The target was a bacterial homing endonuclease LAGLIDADG domain-containing protein.

Target sequence: MKLSKLESAYLAGFLDADGSIYVQLKSNETYKYKFQIATNVVFYQSVKEKQFMNDLKRIIKKGYIRERKDGMLEYIIGDQESIITLLSYLRPYLKLKTKQANLIIEIIKMKKSIKSVNDFLGIVRKVDLFKKLNYSKRRKYNYSFVRGYLKKKNLLTP

Starting minibinder sequence: QELSLFEQLILREAQRALQNAQNPPPQDPDEQERREESMERRFAPVEEVLQEEMQEQGGGSGSGQFARQMLQPLQEYQELRRRRAERRQQQ

Predicted complex (target, then binder):
Amino acid sequence: MKLSKLESAYLAGFLDADGSIYVQLKSNETYKYKFQIATNVVFYQSVKEKQFMNDLKRIIKKGYIRERKDGMLEYIIGDQESIITLLSYLRPYLKLKTKQANLIIEIIKMKKSIKSVNDFLGIVRKVDLFKKLNYSKRRKYNYSFVRGYLKKKNLLTP
Amino acid sequence: QELSLFEQLILREAQRALQNAQNPPPQDPDEQERREESMERRFAPVEEVLQEEMQEQGGGSGSGQFARQMLQPLQEYQELRRRRAERRQQQ
Repeated sequence: MKLSKLESAYLAGFLDADGSIYVQLKSNETYKYKFQIATNVVFYQSVKEKQFMNDLKRIIKKGYIRERKDGMLEYIIGDQESIITLLSYLRPYLKLKTKQANLIIEIIKMKKSIKSVNDFLGIVRKVDLFKKLNYSKRRKYNYSFVRGYLKKKNLLTP
Repeated sequence: QELSLFEQLILREAQRALQNAQNPPPQDPDEQERREESMERRFAPVEEVLQEEMQEQGGGSGSGQFARQMLQPLQEYQELRRRRAERRQQQ
């Protein structure tokens, strides 16, 4: 992925105005620490603008488009390397979501170097910070919940 | 044309935003205002980059000519929004 200054500025404005940077803990017993740390960058548009979103995806060549029941399209970029690359281009031009961009990049990098349950729980603390940045009032899997679950599973000791 | 596919997409979106503001479809005025605020926010970083390019290269270069071409619909959009805001203050 290679973006010019103008292209990066446009996508940054789009992300600030009509997008989100998203991190979620998803319960999944197949994972070593029983939770997936799911990271996404999403652009939103009305289905009336479907050709625009298809054109955008063709240019970016990453992610996928999902149509919601309420008449909105979501262009979702979930590949970790694509998120880092995209946000590295956009970050100089972001006005509203700079902290979220920095935090998701940090989380992705931390995920690559997990060696202990304490490393994993450190990431969960960072995910809790998204709650504050996005003004999310409800988060089912916060730090206290995850640590308690891992203790019950005897996973707090390496 | 000399514009990239992405630059053509950006230009078309700017022109469409202007057309929609000039000829708004029948809809809730609050929804129209929210949409226009979102479009203004979407293009703000683009405007900054284009204005910077105009200053650095002048209006007569190839890069400067593209910047002028892109800025025109965005500047018309800003002027239209300004006039609309003035009309709302008179109600």

All structures and binding effects described here were computed, and none was measured in an experiment.

## Mutant 1: S4H, F6S, R12H, P45V

Next to the starting design, the mutant carrying S4H, F6S, R12H and P45V was predicted to bind worse. On the binder's first helix, Phe6 had lain against the target's Leu3, Glu7, Tyr10, Leu11, Leu56 and Ile59. Serine reached only Glu7, with a hydrogen bond, and Ile59. Binder Arg12 had formed a salt bridge with target Asp55, which the shorter, mostly neutral histidine did not replace.

On the second helix, Val45 traded proline's contact with target Gly13 for Tyr93 and Lys95, while His4, in the binder's opening loop, made no lasting contact. The lost salt bridge and thinner packing were both plausible costs. The starting design remained the running best.

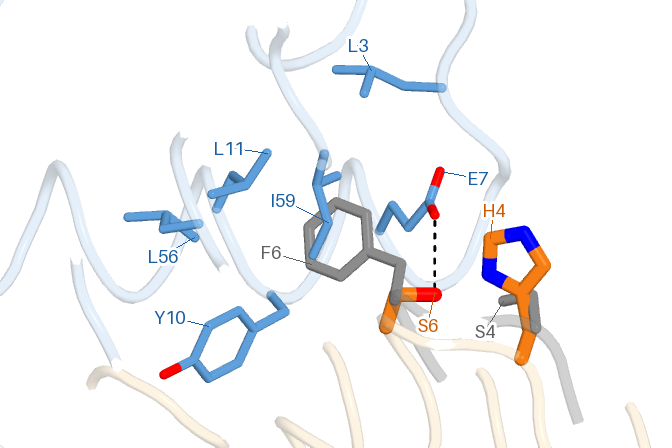
F6S and S4H near target Glu7, Tyr10, Leu11, Leu56 and Ile59, with old side chains in gray, new ones in orange and target residues in blue. Dashes in these pictures mark polar contacts in a single prediction; a bond that most other predictions lack is treated as absent in the text.

## Mutant 2: E13D, E37A, R41I, R82E

With E13D, E37A, R41I and R82E, predicted binding improved. On the binder's second helix, Arg41 had touched only the target's Ala17, whereas isoleucine nestled against Asp16, Ala17 and Leu96. A branched hydrocarbon probably suited this partly nonpolar spot better than a long, charged side chain.

On the first helix, Glu13 had sat near a like charge, target Glu49. The shorter aspartate avoided it, kept the contact with target Phe52 and hydrogen-bonded to target Tyr10, although binder Arg16 lost its salt bridge to Glu49. Binder positions 37 and 82 stayed clear of the target. No edit could be credited alone, and all four were carried forward in the new running best.

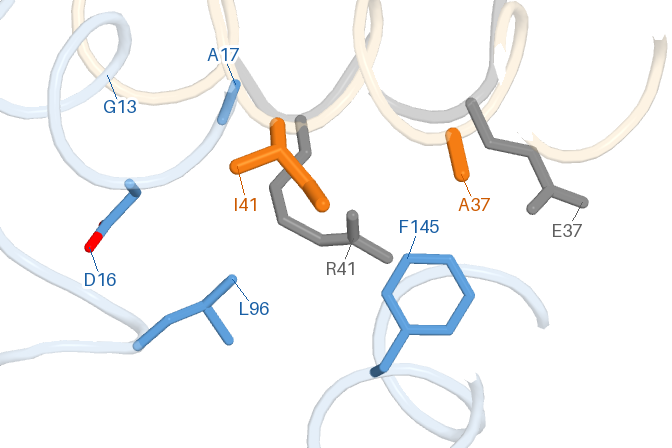
R41I and E37A near target Asp16, Ala17 and Leu96, with the old binder laid onto the new pose.

## Mutant 3: D30W, R42Q, Q78M, R81D

According to the model, D30W, R42Q, Q78M and R81D together likely diminished binding sharply. Only binder position 42 was at the interface. There, on the second helix, arginine had leaned on the target's Phe14, paired with Asp18 and hydrogen-bonded to Gln45. Glutamine touched Gly13 and Phe14 but made neither polar link. Its shorter reach and lack of charge were the likeliest explanation, though the other edits could have affected the binder's fold. The edits were dropped.

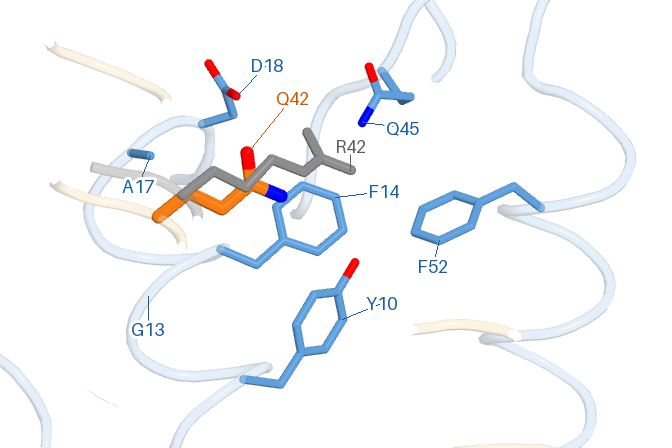
R42Q among target Gly13, Phe14, Asp18 and Gln45.

## Mutant 4: F6Y, L9Q, R34E, E40D

Incorporating F6Y, L9Q, R34E and E40D greatly reduced predicted affinity. Leu9, on the binder's first helix, had filled a largely hydrophobic patch formed by the target's Tyr10, Phe52, Asp55, Leu56 and Ile59. Glutamine kept Tyr10 and Phe52 and hydrogen-bonded to Glu49, but left the rest uncovered. Binder Tyr6 retained most of phenylalanine's contacts, losing target Leu56.

The salt bridge from binder Arg12 to target Asp55 also disappeared, while binder positions 34 and 40 remained off the interface. A polar amide seemed a poor substitute for leucine in this patch. The running best was unchanged.

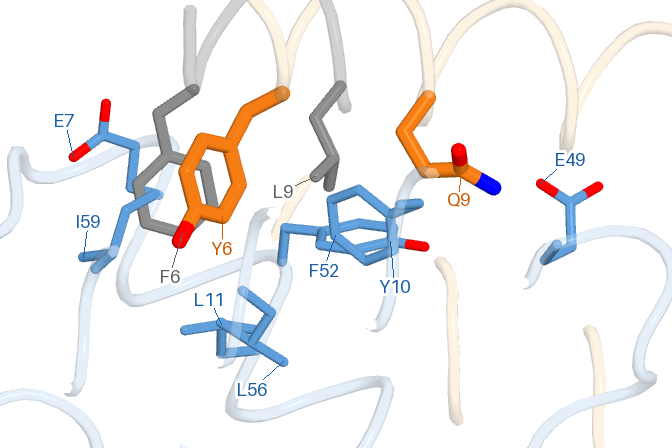
F6Y and L9Q beside target Tyr10, Glu49, Phe52, Leu56 and Ile59.

## Mutant 5: F6M, L9H, R16Y, E48M

Compared with the running best, the F6M, L9H, R16Y, E48M mutant bound worse in the model. Binder His9 hydrogen-bonded to target Asp55 but gave up leucine's contacts with Tyr10, Leu56 and Ile59. Binder Met6 no longer reached target Leu11 or Leu56, and Tyr16 lost arginine's contact with target Glu49.

On the second helix, neutral Met48 could not keep glutamate's salt bridge to target Lys95, and the pairing of binder Arg12 with target Asp55 went too. New hydrogen bonds apparently did not repay the lost packing and charge pairs, and nothing was kept.

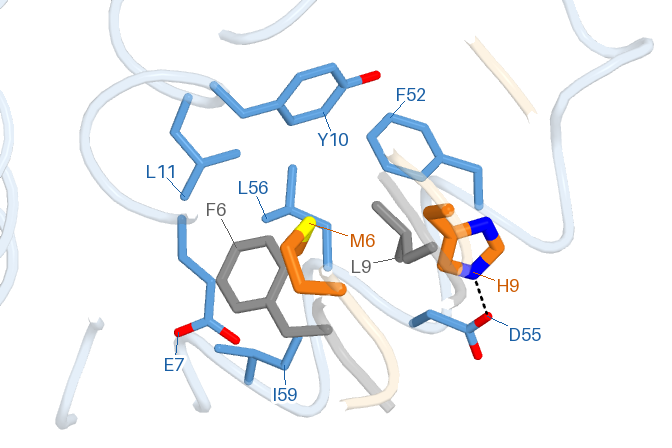
F6M and L9H next to target Tyr10, Phe52, Asp55, Leu56 and Ile59.

## Mutant 6: D13T, L50T, E52D

With D13T, L50T and E52D, predicted binding weakened severely. The model could not place this mutant reliably, so only the old contacts offered clues. Binder Asp13 had hydrogen-bonded to target Tyr10. On the binder's second helix, Leu50 had rested on target Leu6 and Glu52 had paired with target Lys5. The smaller, polar threonine at 50 may have removed useful hydrophobic packing, but the edits could not be separated. All were discarded.

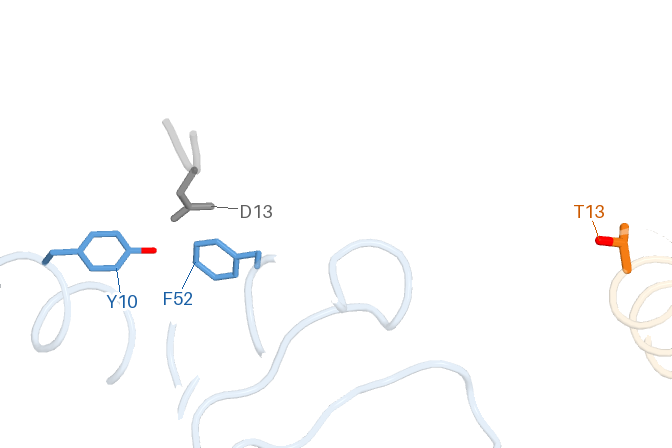
D13T near target Tyr10 and Phe52, with the mutant laid onto the earlier design's pose.

## Mutant 7: I10N, P45T, V49I

The model indicated that I10N, P45T and V49I likely cut binding substantially. On the binder's first helix, Asn10 kept isoleucine's contact with target Tyr10 but lost Leu6. On the second, Thr45 lost proline's contacts with target Gly13 and Lys95 while gaining Tyr93. Ile49, although larger than valine, touched only target Lys5 and no longer Leu6 or Tyr93.

Binder Arg42 also lost its hydrogen bond to target Gln45. The pattern suggested that this stretch of target helix preferred a close, nonpolar fit. The running best stood.

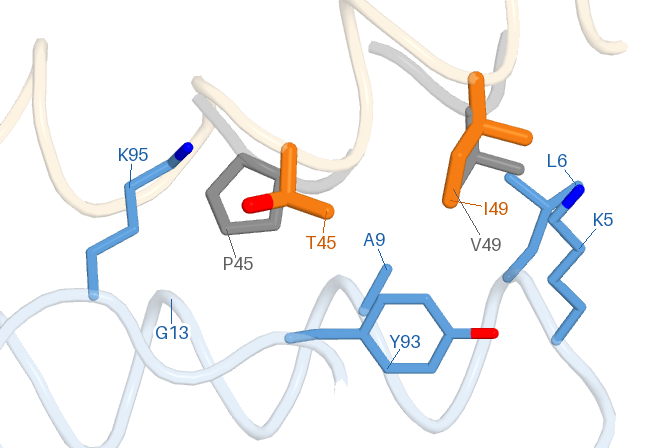
P45T and V49I against target Lys5, Leu6, Ala9, Gly13, Tyr93 and Lys95.

## Mutant 8: L9F, A37V, P45F, V46P

Introducing L9F, A37V, P45F and V46P was predicted to lower affinity by a wide margin. Binder Phe9 still met target Phe52, Leu56 and Ile59, but not Tyr10 or Asp55, and Val37 made no contact. Binder Phe45 took over the target residues that Val46 had covered, Leu6, Ala9 and Tyr10, while Pro46 met Tyr93 instead.

This suggested a displaced second helix, plausible with a bulky ring at 45 and a proline, which cannot donate a backbone hydrogen bond, moved to 46. The mutant was set aside.

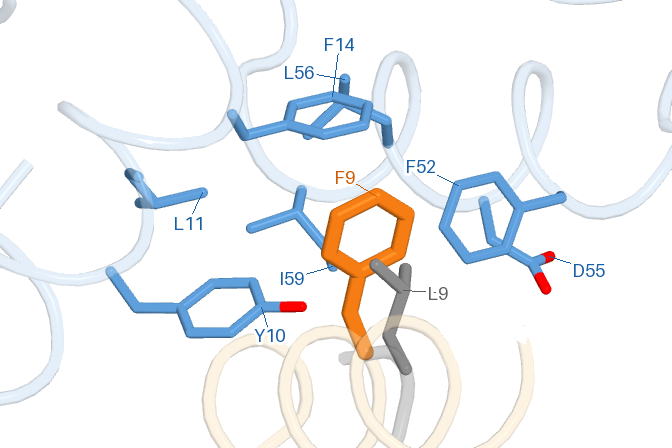
L9F among target Tyr10, Phe52, Asp55, Leu56 and Ile59.

## Mutant 9: F6A, E33N, E52Y

Next to the running best, the F6A, E33N, E52Y mutant was predicted to bind about equally well. Binder Ala6 touched only target Glu7, Tyr52 lost glutamate's salt bridge to target Lys5, and position 33 stayed off the interface. The binder also settled in a different position.

The contacts did not explain why these losses cost so little, but the result implied that neither the ring at 6 nor the charge at 52 was essential. The edits were not adopted.

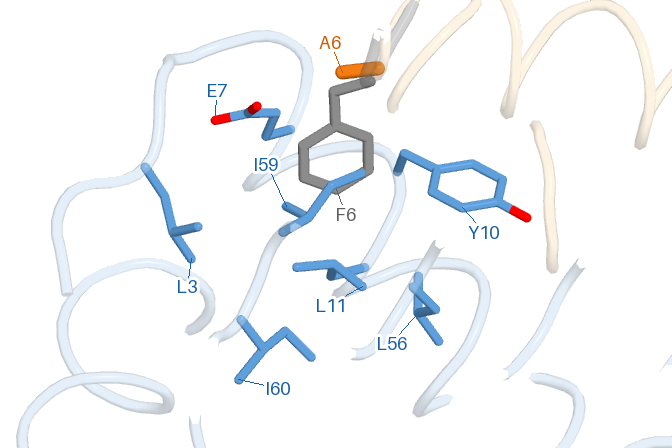
F6A facing target Glu7, Tyr10, Leu11, Leu56 and Ile59.

## Mutant 10: L5I, A37T, E40Q

With L5I, A37T and E40Q, predicted binding held steady. On the binder's first helix, Leu5 had only grazed target Ile59, and isoleucine sat more firmly against it. Binder positions 37 and 40 had no lasting contact before or after. A conservative swap at the rim evidently mattered little, and the running best was retained.

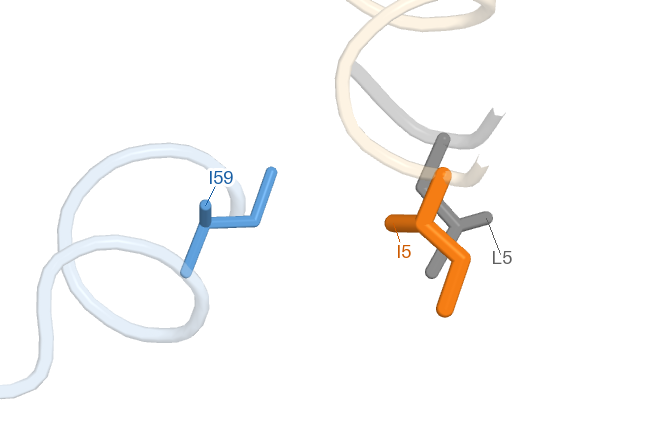
L5I beside target Ile59.

## Mutant 11: L9I, F43H, L50Q

By the model's estimate, L9I, F43H and L50Q likely impaired binding heavily, and no dependable bound structure emerged. All three altered hydrophobic contacts: binder Leu9 in the patch around target Phe52, binder Phe43 against target Tyr10, and binder Leu50 against target Leu6.

Isoleucine branches closer to the backbone than leucine, while histidine and glutamine are more polar than the residues they replaced. Any of these could have mattered, though this was the second time a polar residue at 50 had accompanied such a result. None was carried forward.

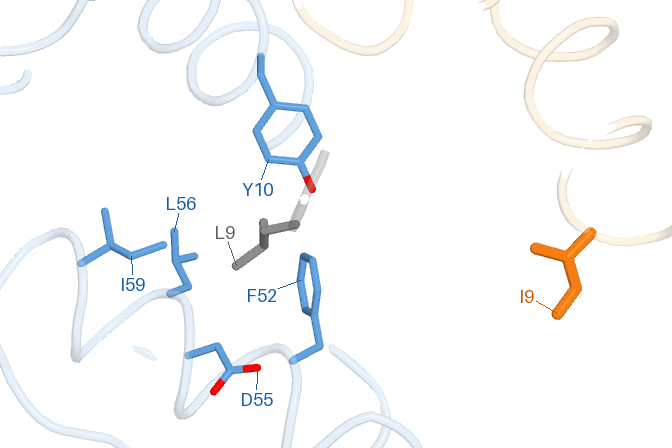
L9I near target Tyr10, Phe52, Leu56 and Ile59, with the mutant laid onto the earlier design's pose.

## Mutant 12: F6L, M39R, Q89R

Incorporating F6L, M39R and Q89R boosted predicted affinity. Binder Leu6 kept target Glu7 and Ile59 but released Tyr10, Leu11 and Leu56. Arg39, on the second helix, made no contact, and Arg89, on the third, just brushed target Thr157.

The binder repositioned, gaining a hydrogen bond from its Ser4 to target Glu7, but also bringing its own Glu7 near that like charge and losing some packing elsewhere. A smaller residue at 6 may have allowed a better seating, but serine, methionine and alanine there had accompanied no gain, and the contacts did not settle the cause. This mutant became the running best, with all three edits.

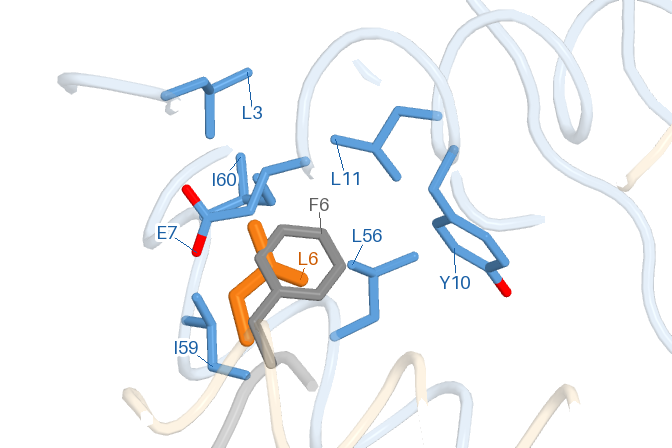
F6L near target Glu7, Tyr10, Leu11, Leu56 and Ile59.

## Mutant 13: L9F, E33V, S38K, R88L

Against the new running best, the L9F, E33V, S38K, R88L mutant was predicted to bind worse. Binder Phe9 added target Tyr10 and Ile59 to leucine's contacts. On the second helix, Val33 met target Val146, and Lys38 replaced serine's hydrogen bond to target Asp18 with a salt bridge. Binder position 88 stayed clear.

These apparent gains did not account for the outcome. Every replacement of Leu9 had come in a poorer mutant, hinting that its shape mattered as well as its hydrophobicity. The edits were dropped.

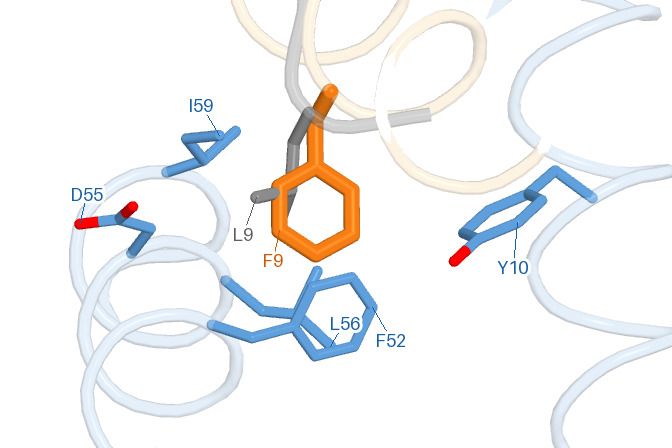
L9F against target Tyr10, Phe52, Asp55, Leu56 and Ile59.

## Mutant 14: Q8K, Q22R, R81F

With Q8K, Q22R and R81F, computed binding weakened. Binder positions 8 and 22, on the first helix, touched the target in neither design. On the third helix, Phe81 lost arginine's glancing contact with target Leu156. Elsewhere, binder Ile10 parted from target Glu7 and binder Phe66 from target Leu6, while other contacts returned. With no clear direct cause, the effect may have been indirect. The running best was kept.

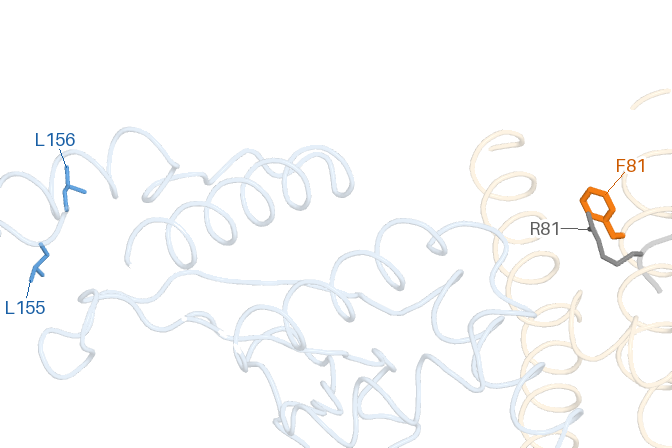
R81F near target Leu155 and Leu156.

## Mutant 15: S4T, E40A, M54L

The model suggested that S4T, E40A and M54L likely diminished binding. Binder Thr4 preserved serine's hydrogen bond to target Glu7, Ala40 lost glutamate's light touch on target Leu150 and Leu155, and position 54 remained off the interface. The binder moved, and its Leu9 lost target Leu56. That movement may have mattered more than any edited contact. The edits were not retained.

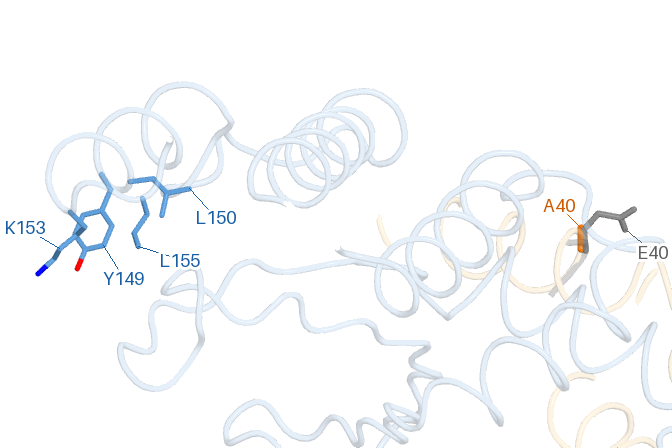
E40A near target Tyr149, Leu150, Lys153 and Leu155.

## Mutant 16: A37L, L50I, R81H, R89H

Adding A37L, L50I, R81H and R89H left predicted affinity essentially unaltered. Binder Ile50 kept leucine's contact with target Leu6, consistent with this site accepting another aliphatic side chain. Binder Leu37 lost alanine's contact with target Val146, and the histidines lost the arginines' faint contacts with target Leu156 and Thr157. These peripheral contacts seemed dispensable, and the running best did not change.

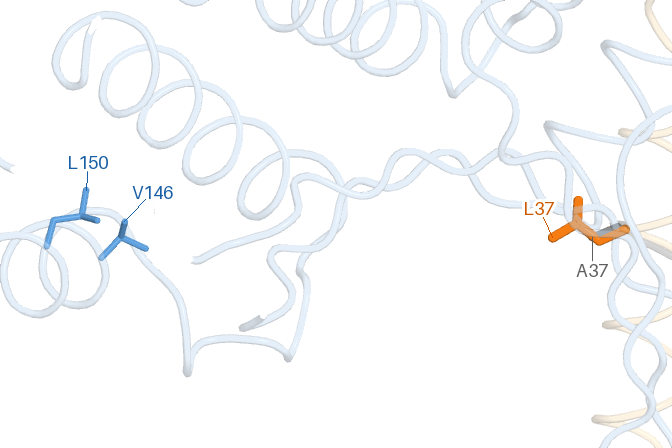
A37L beside target Val146 and Leu150.

## Overall best design

Mutant 12 was the overall best, with a confidently modelled interface and better predicted binding than the start. It carried F6L, E13D, E37A, M39R, R41I, R82E and Q89R.

Final sequence: QELSLLEQLILRDAQRALQNAQNPPPQDPDEQERREASREIRFAPVEEVLQEEMQEQGGGSGSGQFARQMLQPLQEYQELRERRAERRRQQ

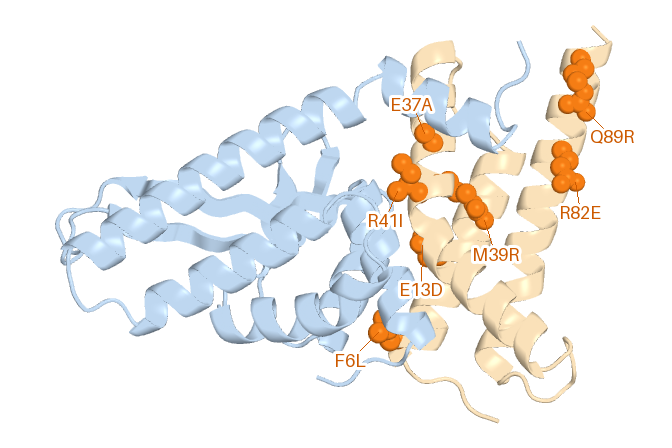
The whole final complex, with the target in pale blue, the binder in pale orange and side chains that differ from the start as orange spheres.

## What the predictions favored

Because edits always came in groups, each preference was an inference. The predictions favored a nonpolar face spanning the binder's first two helices. On the first, they favored Leu9 against target Phe52 and Leu56, and Ile10 against target Tyr10. Position 6 carried leucine in the best design and did not need an aromatic ring. On the second, they favored Ile41 by target Ala17 and Leu96, Phe43 on target Tyr10, compact Pro45, Val46 and Val49 along the target's first helix, and leucine or isoleucine at 50 against target Leu6.

Around this face, they favored complementary polar groups: binder Arg42 reaching target Asp18 and Gln45, Arg12 paired with target Asp55, Glu48 paired with target Lys95, and the short Asp13 hydrogen-bonded to target Tyr10.

They disfavored replacing Leu9 or Pro45, putting polar residues at 10, 43 or 50, placing proline at 46, and removing the charge at 42. Extra bulk or a new hydrogen bond was no guarantee of better predicted binding.